Interviewer: What is the chemical problem at this site?

Designer: The target is a phage gp6-like head-tail connector protein, or perhaps one domain of it. The site is mostly helical, and it mixes greasy aromatic side chains with several arginines. A binder has to cover the aromatics without burying charge badly, and it has to give the arginines suitable partners. Everything here, the structures as well as the effects on binding, is computed; none of it has been observed in an experiment.

Interviewer: These are the sequences the discussion starts from, both numbered from 1.
Target: MYESKAIVSIVDADYLRRYLRIDDDSEDAFLEELGRAATENLEHRLKRHVIARNSSDSEAVCTDKESVPAALRVWVGASVAFAYTNRESDSEKSFTSTPYFERLIDPWRAYK
Starting binder: HPPPPFISAEQALSIFEELEELEDDPEFIEMFDGNPEKARRFIRNVMKQFMEDYREEVERQAQ

Here is the predicted structure of the unmutated complex.
């Protein structure tokens, strides 16, 4: 419980398997790690946490997973899907480096 | 300026329009090794998942 507050992924393996059309749960741990990494990247770009780490985290976007804005969830899901689809490539390309995906999350960036 | 946690129907439509433009963007296609079918499939999955999530968000707001 307490350790999970450090990085709270806004997607889980069940969501990601449906997104990617994966039939079994053999890669769930990998998908969840990708979800945490993508959520961390999102939070770095926003300069705020998506899900509040605690009651003192007043700058977070929301307080629970079900309140996460759809655009942010899609951004994280797309980031995981891109990384998963290109996991066999030595490319260091990232979909998050395109101007469009930065603009998708712009409304939730920290103002100050 | 941080927006509320919801998005309006107008914002959702704008997202769909931008996603449709992105699937033909040469810089985006290059991220998929220049394979436009991979890029298109990726965008179509994003659009599908966004519609599902947005519909749930709208229904949650109605409660």
């Amino acid at each position: 419980m307490y350790e999970s507050k450090a990085i709270v992924s806004i997607v889980d393996a069940d969501y990601l398997r449906r997104y990617l059309r994966i039939d079994d749960d053999s890669e769930d741990a990998f998908l969840e790690e990708l979800g945490r990494a993508a959520t961390e990247n999102l939070e770095h770009r926003l300069k705020r946490h998506v899900i509040a780490r605690n009651s003192s985290d007043s700058e977070a976007v929301c307080t629970d997973k079900e309140s996460v804005p759809a655009a942010l969830r899609v951004w994280v899901g797309a980031s995981v899907a891109f990384a998963y689809t290109n996991r066999e490539s030595d490319s260091e390309k990232s979909f998050t480096s395109t101007p469009y995906f930065e603009r998708l999350i712009d409304p939730w960036r920290a103002y100050k | 300026h941080p927006p509320p946690p919801f998005i309006s129907a107008e914002q959702a439509l704008s997202i769909f329009e931008e996603l449709e433009e992105l699937e033909d963007d040469p810089e985006f296609i290059e991220m998929f090794d220049g394979n436009p079918e991979k890029a298109r499939r990726f965008i179509r999955n994003v659009m599908k998942q966004f519609m599902e999530d947005y519909r749930e968000e709208v229904e949650r707001q109605a409660q």

Designer: The binder is a 63-residue minibinder with three helices. Helix 3 runs along the target's Y15, R18 and Y19 and its A70 to V74 stretch, while helices 1 and 2 cover Y100, F82 and their neighbors. This starting binder is the first incumbent.

Interviewer: The first design carries Q49→E, in helix 3. Up, down or flat for predicted binding?

Designer: Down. In the incumbent, binder Q49 lies against the target's Y15 and Y19. The model can't place E49 with any certainty. A likely reason is that a full negative charge suits the faces of two tyrosines less well than a neutral side chain. The incumbent stays.

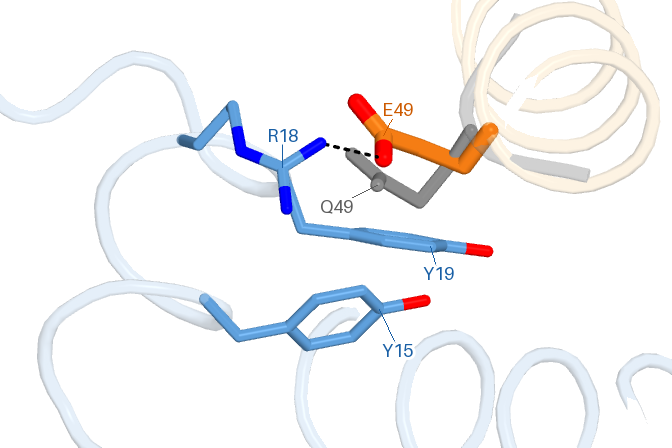
Q49→E, with the old side chain in gray, the new one in orange and the target's Y15, R18 and Y19 in blue. Throughout, dashed lines are the polar contacts of just the one model drawn; some don't hold up in repeat predictions, and the text doesn't count them.

Interviewer: Next is P2→E, in the loop at the binder's start. Is it predicted to engage the target more strongly?

Designer: No, about as strongly. Neither P2 nor E2 keeps a steady contact with the target, so the new charge probably has nothing to act on. The incumbent is unchanged.

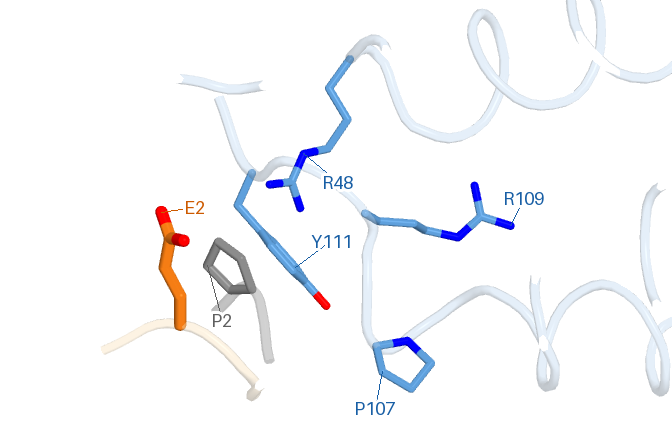
P2→E, drawn with the target's R48, P107, R109 and Y111.

Interviewer: Then K48→R, in helix 3, which keeps the positive charge. How does it change binding?

Designer: It boosts binding, by prediction. Binder K48 only sits near the target's R21, like charge beside like. R48 is still close to R21, but it packs on it and also hydrogen-bonds to the backbone of the target's R18 and Y19. Arginine has more hydrogen-bonding groups than lysine, which may be what pays for the repulsion. This design becomes the incumbent.

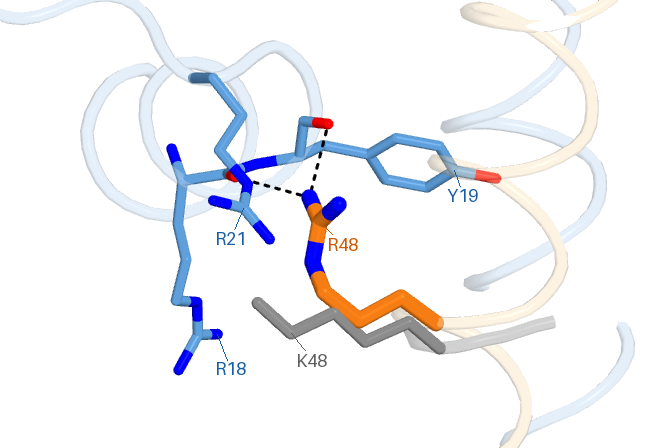
K48→R, drawn with the target's R18, Y19 and R21.

Interviewer: On that incumbent comes F28→R, in helix 2. Does the binder attach better than before?

Designer: No, far less well, according to the prediction. Binder F28 packs on the target's Y100, and R28 has no position the model trusts. Presumably a charged side chain is a poor substitute for an aromatic one beside Y100. F28 stays.

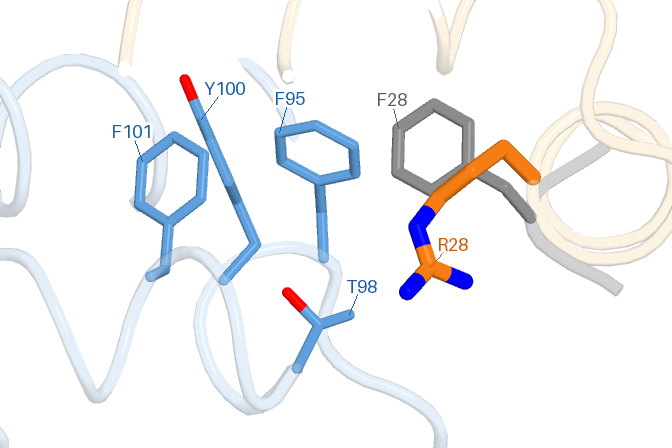
F28→R, drawn with the target's F95, T98, Y100 and F101.

Interviewer: E18→Q, in helix 1, removes a charge and keeps much the same shape. Up, down or flat?

Designer: Down, the model predicts. Binder E18 forms a salt bridge with the target's R103. Q18 still hydrogen-bonds to R103 and packs on Y100, but it has no charge to offer the arginine, which plausibly accounts for the drop. Some helix 3 contacts disappear as well. E18 stays.

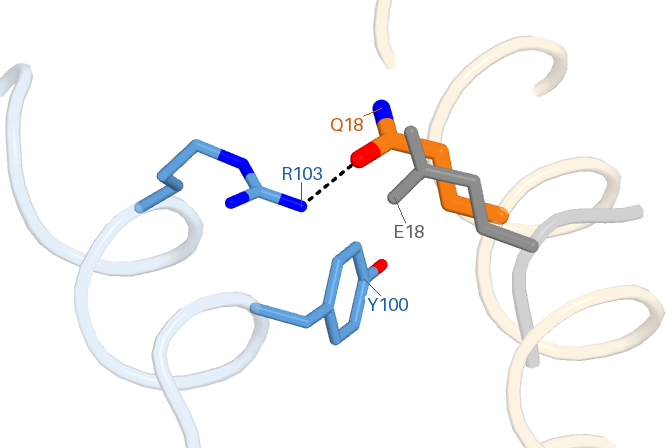
E18→Q, drawn with the target's Y100 and R103.

Interviewer: Position 49 comes up again, now as Q49→M. Is stronger engagement predicted?

Designer: Yes, stronger. M49 keeps the packing on the target's Y15 and Y19 and adds R18. The spot seems to favor a greasy, flexible side chain over a polar one, which also fits the result for glutamate. M49 is carried forward in the new incumbent.

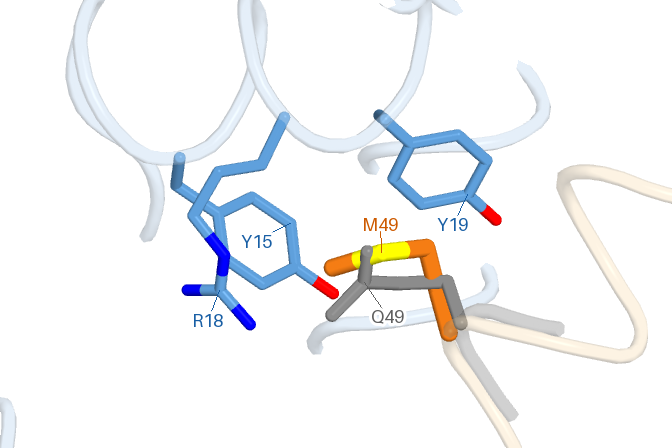
Q49→M, drawn with the target's Y15, R18 and Y19.

Interviewer: V46→H puts a polar ring in the middle of helix 3. What does it do to binding, briefly?

Designer: It improves it, by prediction. Binder V46 packs on the target's Y19 and A78. H46 instead hydrogen-bonds to Y19 and Y100 and packs on V74, Y100 and F101. Histidine can do both jobs, stacking and hydrogen bonding, where valine can only pack. Helix 1 loses its contacts with R103 and L104 through S14 and I15, yet the design still ranks higher and becomes the incumbent.

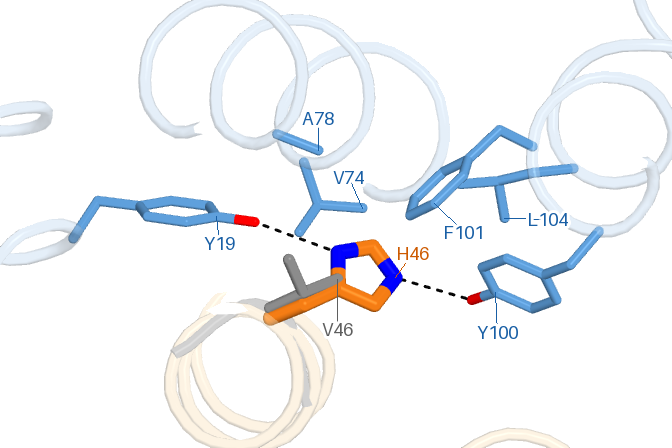
V46→H, drawn with the target's Y19, V74, A78, Y100, F101 and L104.

Interviewer: The next design has two mutations, F28→D in helix 2 and E57→Y in helix 3. Does it attach better than the incumbent?

Designer: No, it is predicted to attach far less well. In this incumbent, binder F28 only grazes the target's T98, and so does D28. E57 hydrogen-bonds to the backbone of the target's A70 and packs on it, while Y57 holds no steady contact. Losing that hydrogen bond may hurt, but the pair can't be separated, and the contacts alone don't explain so large a fall. Both original residues stay.

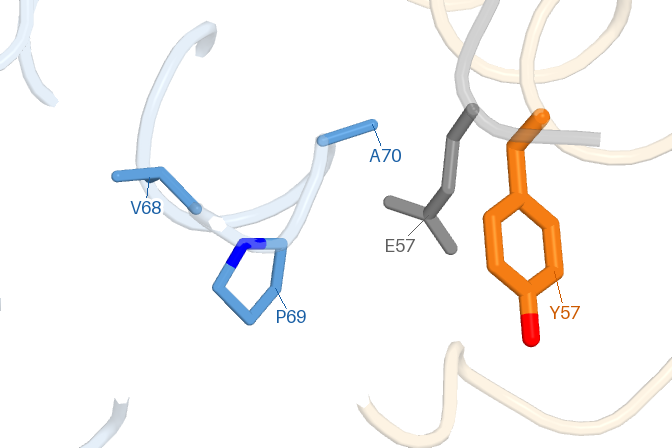
E57→Y, drawn with the target's V68, P69 and A70.

Interviewer: Another pair, both in helix 3: K38→F and R48→K. Up, down or flat?

Designer: Down, as predicted. Binder K38 packs on the target's T85, which F38 scarcely reaches. R48 gives up its hydrogen bonds to the backbone of R18 and Y19, and K48 just brushes R18 and R21. The loss at 48 agrees with the earlier gain from arginine, though the share due to K38→F is unknown. The incumbent stands.

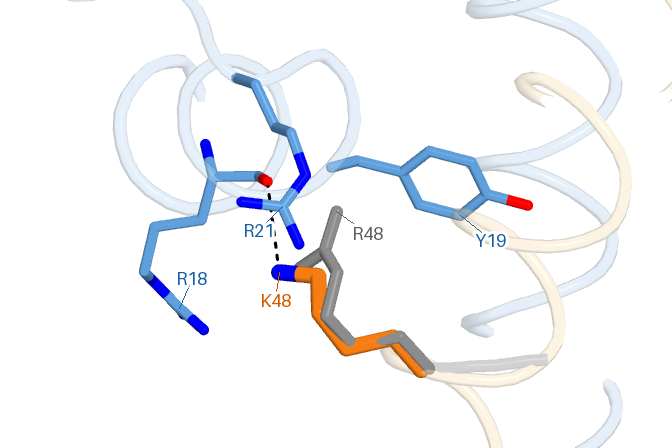
R48→K, drawn with the target's R18, Y19 and R21.

Interviewer: E30→L, in helix 2, trades a charge for a greasy side chain. Does the model expect a tighter grip?

Designer: No, about the same grip. Binder E30 comes only marginally near the target's K93, and L30 does no more. With so little contact, there is probably little to gain or lose. The incumbent keeps E30.

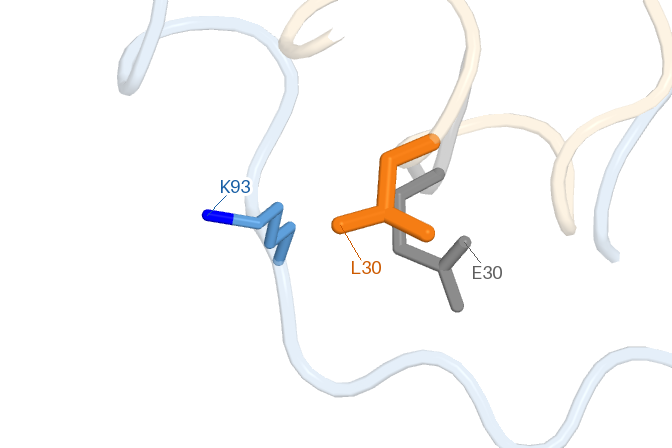
E30→L, drawn with the target's K93.

Interviewer: Now two tryptophans in helix 3, R48→W with D53→W. What happens to binding?

Designer: The prediction is that they erode it. W48 loses the backbone hydrogen bonds and hardly meets R21. W53 packs on the target's A70 and A71 but gives up D53's hydrogen bond to Y15. Size doesn't seem to make up for lost polar contacts, though neither mutation can be blamed alone. Both are dropped.

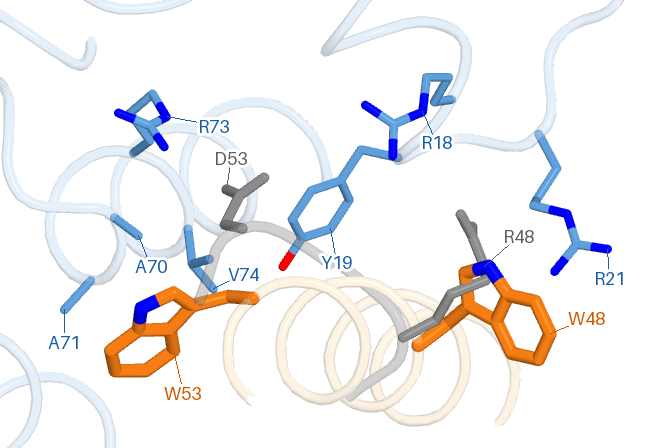
R48→W and D53→W, drawn with the target's R18, Y19, R21, A70, A71, R73 and V74.

Interviewer: H46→Y swaps one polar ring for a larger one. Is the binder predicted to hold on better?

Designer: No, far less well. Y46 still packs on the target's V74 and F101, and it adds A78. What goes is the pair of hydrogen bonds to Y19 and Y100, along with the packing on Y100. The likeliest reading is that those polar contacts matter more than extra ring surface. H46 stays.

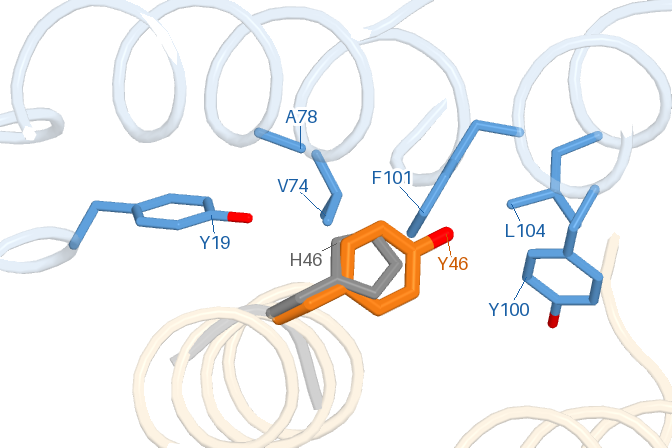
H46→Y, drawn with the target's Y19, V74, A78, Y100, F101 and L104.

Interviewer: E30→D keeps the charge on a shorter side chain. Up, down or flat?

Designer: Flat, by prediction. D30 does form a salt bridge with the target's K93, which E30 lacks, yet the ranking hardly moves. The contacts don't say why. The incumbent is unchanged.

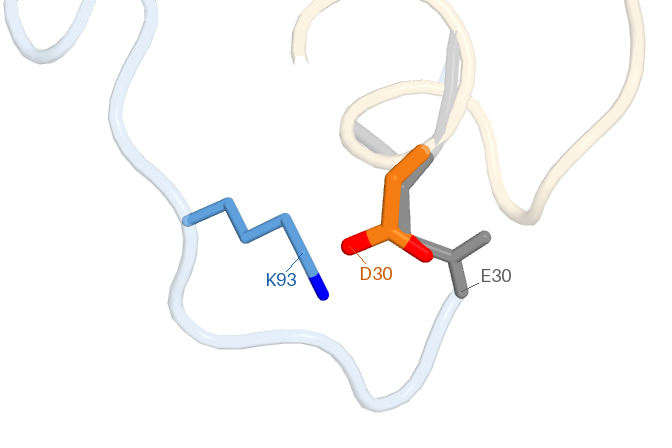
E30→D, drawn with the target's K93.

Interviewer: N45→M, in helix 3, makes another polar residue greasy. Stronger engagement?

Designer: No, weaker, the model suggests. Binder N45 hydrogen-bonds to the backbone of the target's Y19 and packs on its side chain. M45 packs on Y19 and L20 but cannot make that hydrogen bond, a probable cause of the loss. New salt bridges from D33 to K93 and from D53 to R73 don't rescue it. N45 stays.

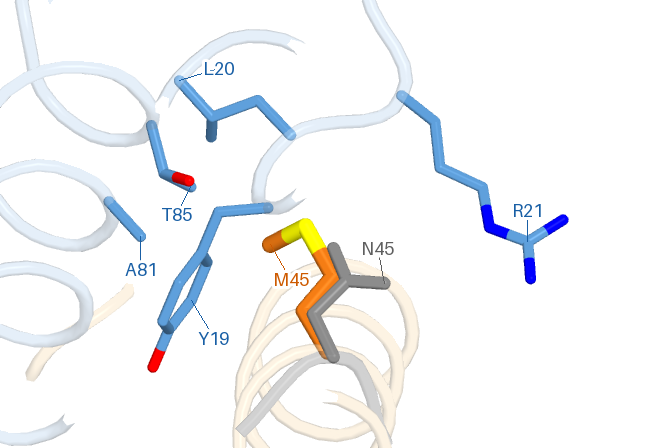
N45→M, drawn with the target's Y19, L20, R21, A81 and T85.

Interviewer: Helix 1 gets two mutations at once, I15→L and L19→A. How does binding change?

Designer: It rises, by prediction. Binder I15 and L19 both pack on the target's Y100. L15 keeps that contact and adds L104, and the much smaller A19 still touches Y100. L22 now packs on Y100 too. Perhaps the smaller residue at 19 lets its neighbors settle better, but nothing separates the two mutations. Both are carried into the new incumbent.

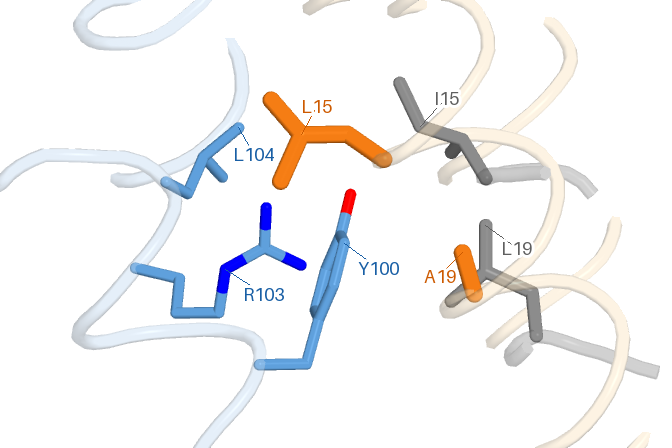
I15→L and L19→A, drawn with the target's Y100, R103 and L104.

Interviewer: And E30→G with D53→N. Does this design attach better than the incumbent?

Designer: No, about as before, on the model's estimate. G30 loses only a marginal approach to K93. N53 keeps the hydrogen bond to the target's Y15 and the packing on Y15 and A70, losing just V74. Asparagine is close to aspartate in size and still polar, which may be why little changes. The incumbent stays.

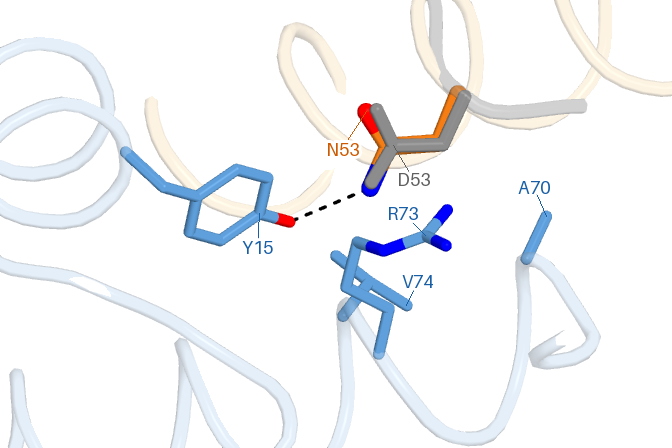
D53→N, drawn with the target's Y15, A70, R73 and V74.

Interviewer: So which design ends up best?

Designer: The one with I15→L, L19→A, V46→H, K48→R and Q49→M. It is predicted to bind far better than the starting binder, with a confidently modelled interface.
Final binder: HPPPPFISAEQALSLFEEAEELEDDPEFIEMFDGNPEKARRFIRNHMRMFMEDYREEVERQAQ

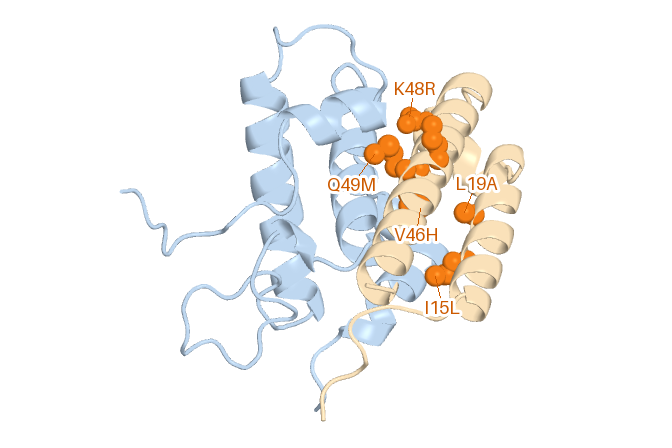
The whole complex, with the target in pale blue, the binder in pale orange and the side chains that differ from the start as orange spheres.

Interviewer: What does this target want from a binder?

Designer: The predictions favor a helix 3 that mixes greasy and polar contacts. Position 49 wants a greasy, flexible side chain against Y15 and Y19, and a negative charge there should be avoided. Position 46 wants histidine, which bonds to Y19 and Y100 while packing; valine and tyrosine both rank lower. Positions 45 and 48 want side chains that hydrogen-bond to the target's backbone, asparagine and arginine. Lysine at 48 is weaker, and tryptophan looks poor there, though it was tried only alongside another mutation.

In helix 1, position 18 wants a negative charge for R103. Leucine at 15 with alanine at 19 is favored as a pair. In helix 2, keep phenylalanine at 28: arginine alone ranks far worse, and so does aspartate, though that came with E57→Y. At 53, a small polar residue that reaches Y15 seems enough, with the doubt that its changes were always paired. Positions 2 and 30 offer little to work with. The broad caution is not to trade a well-placed hydrogen bond or salt bridge for bulk alone.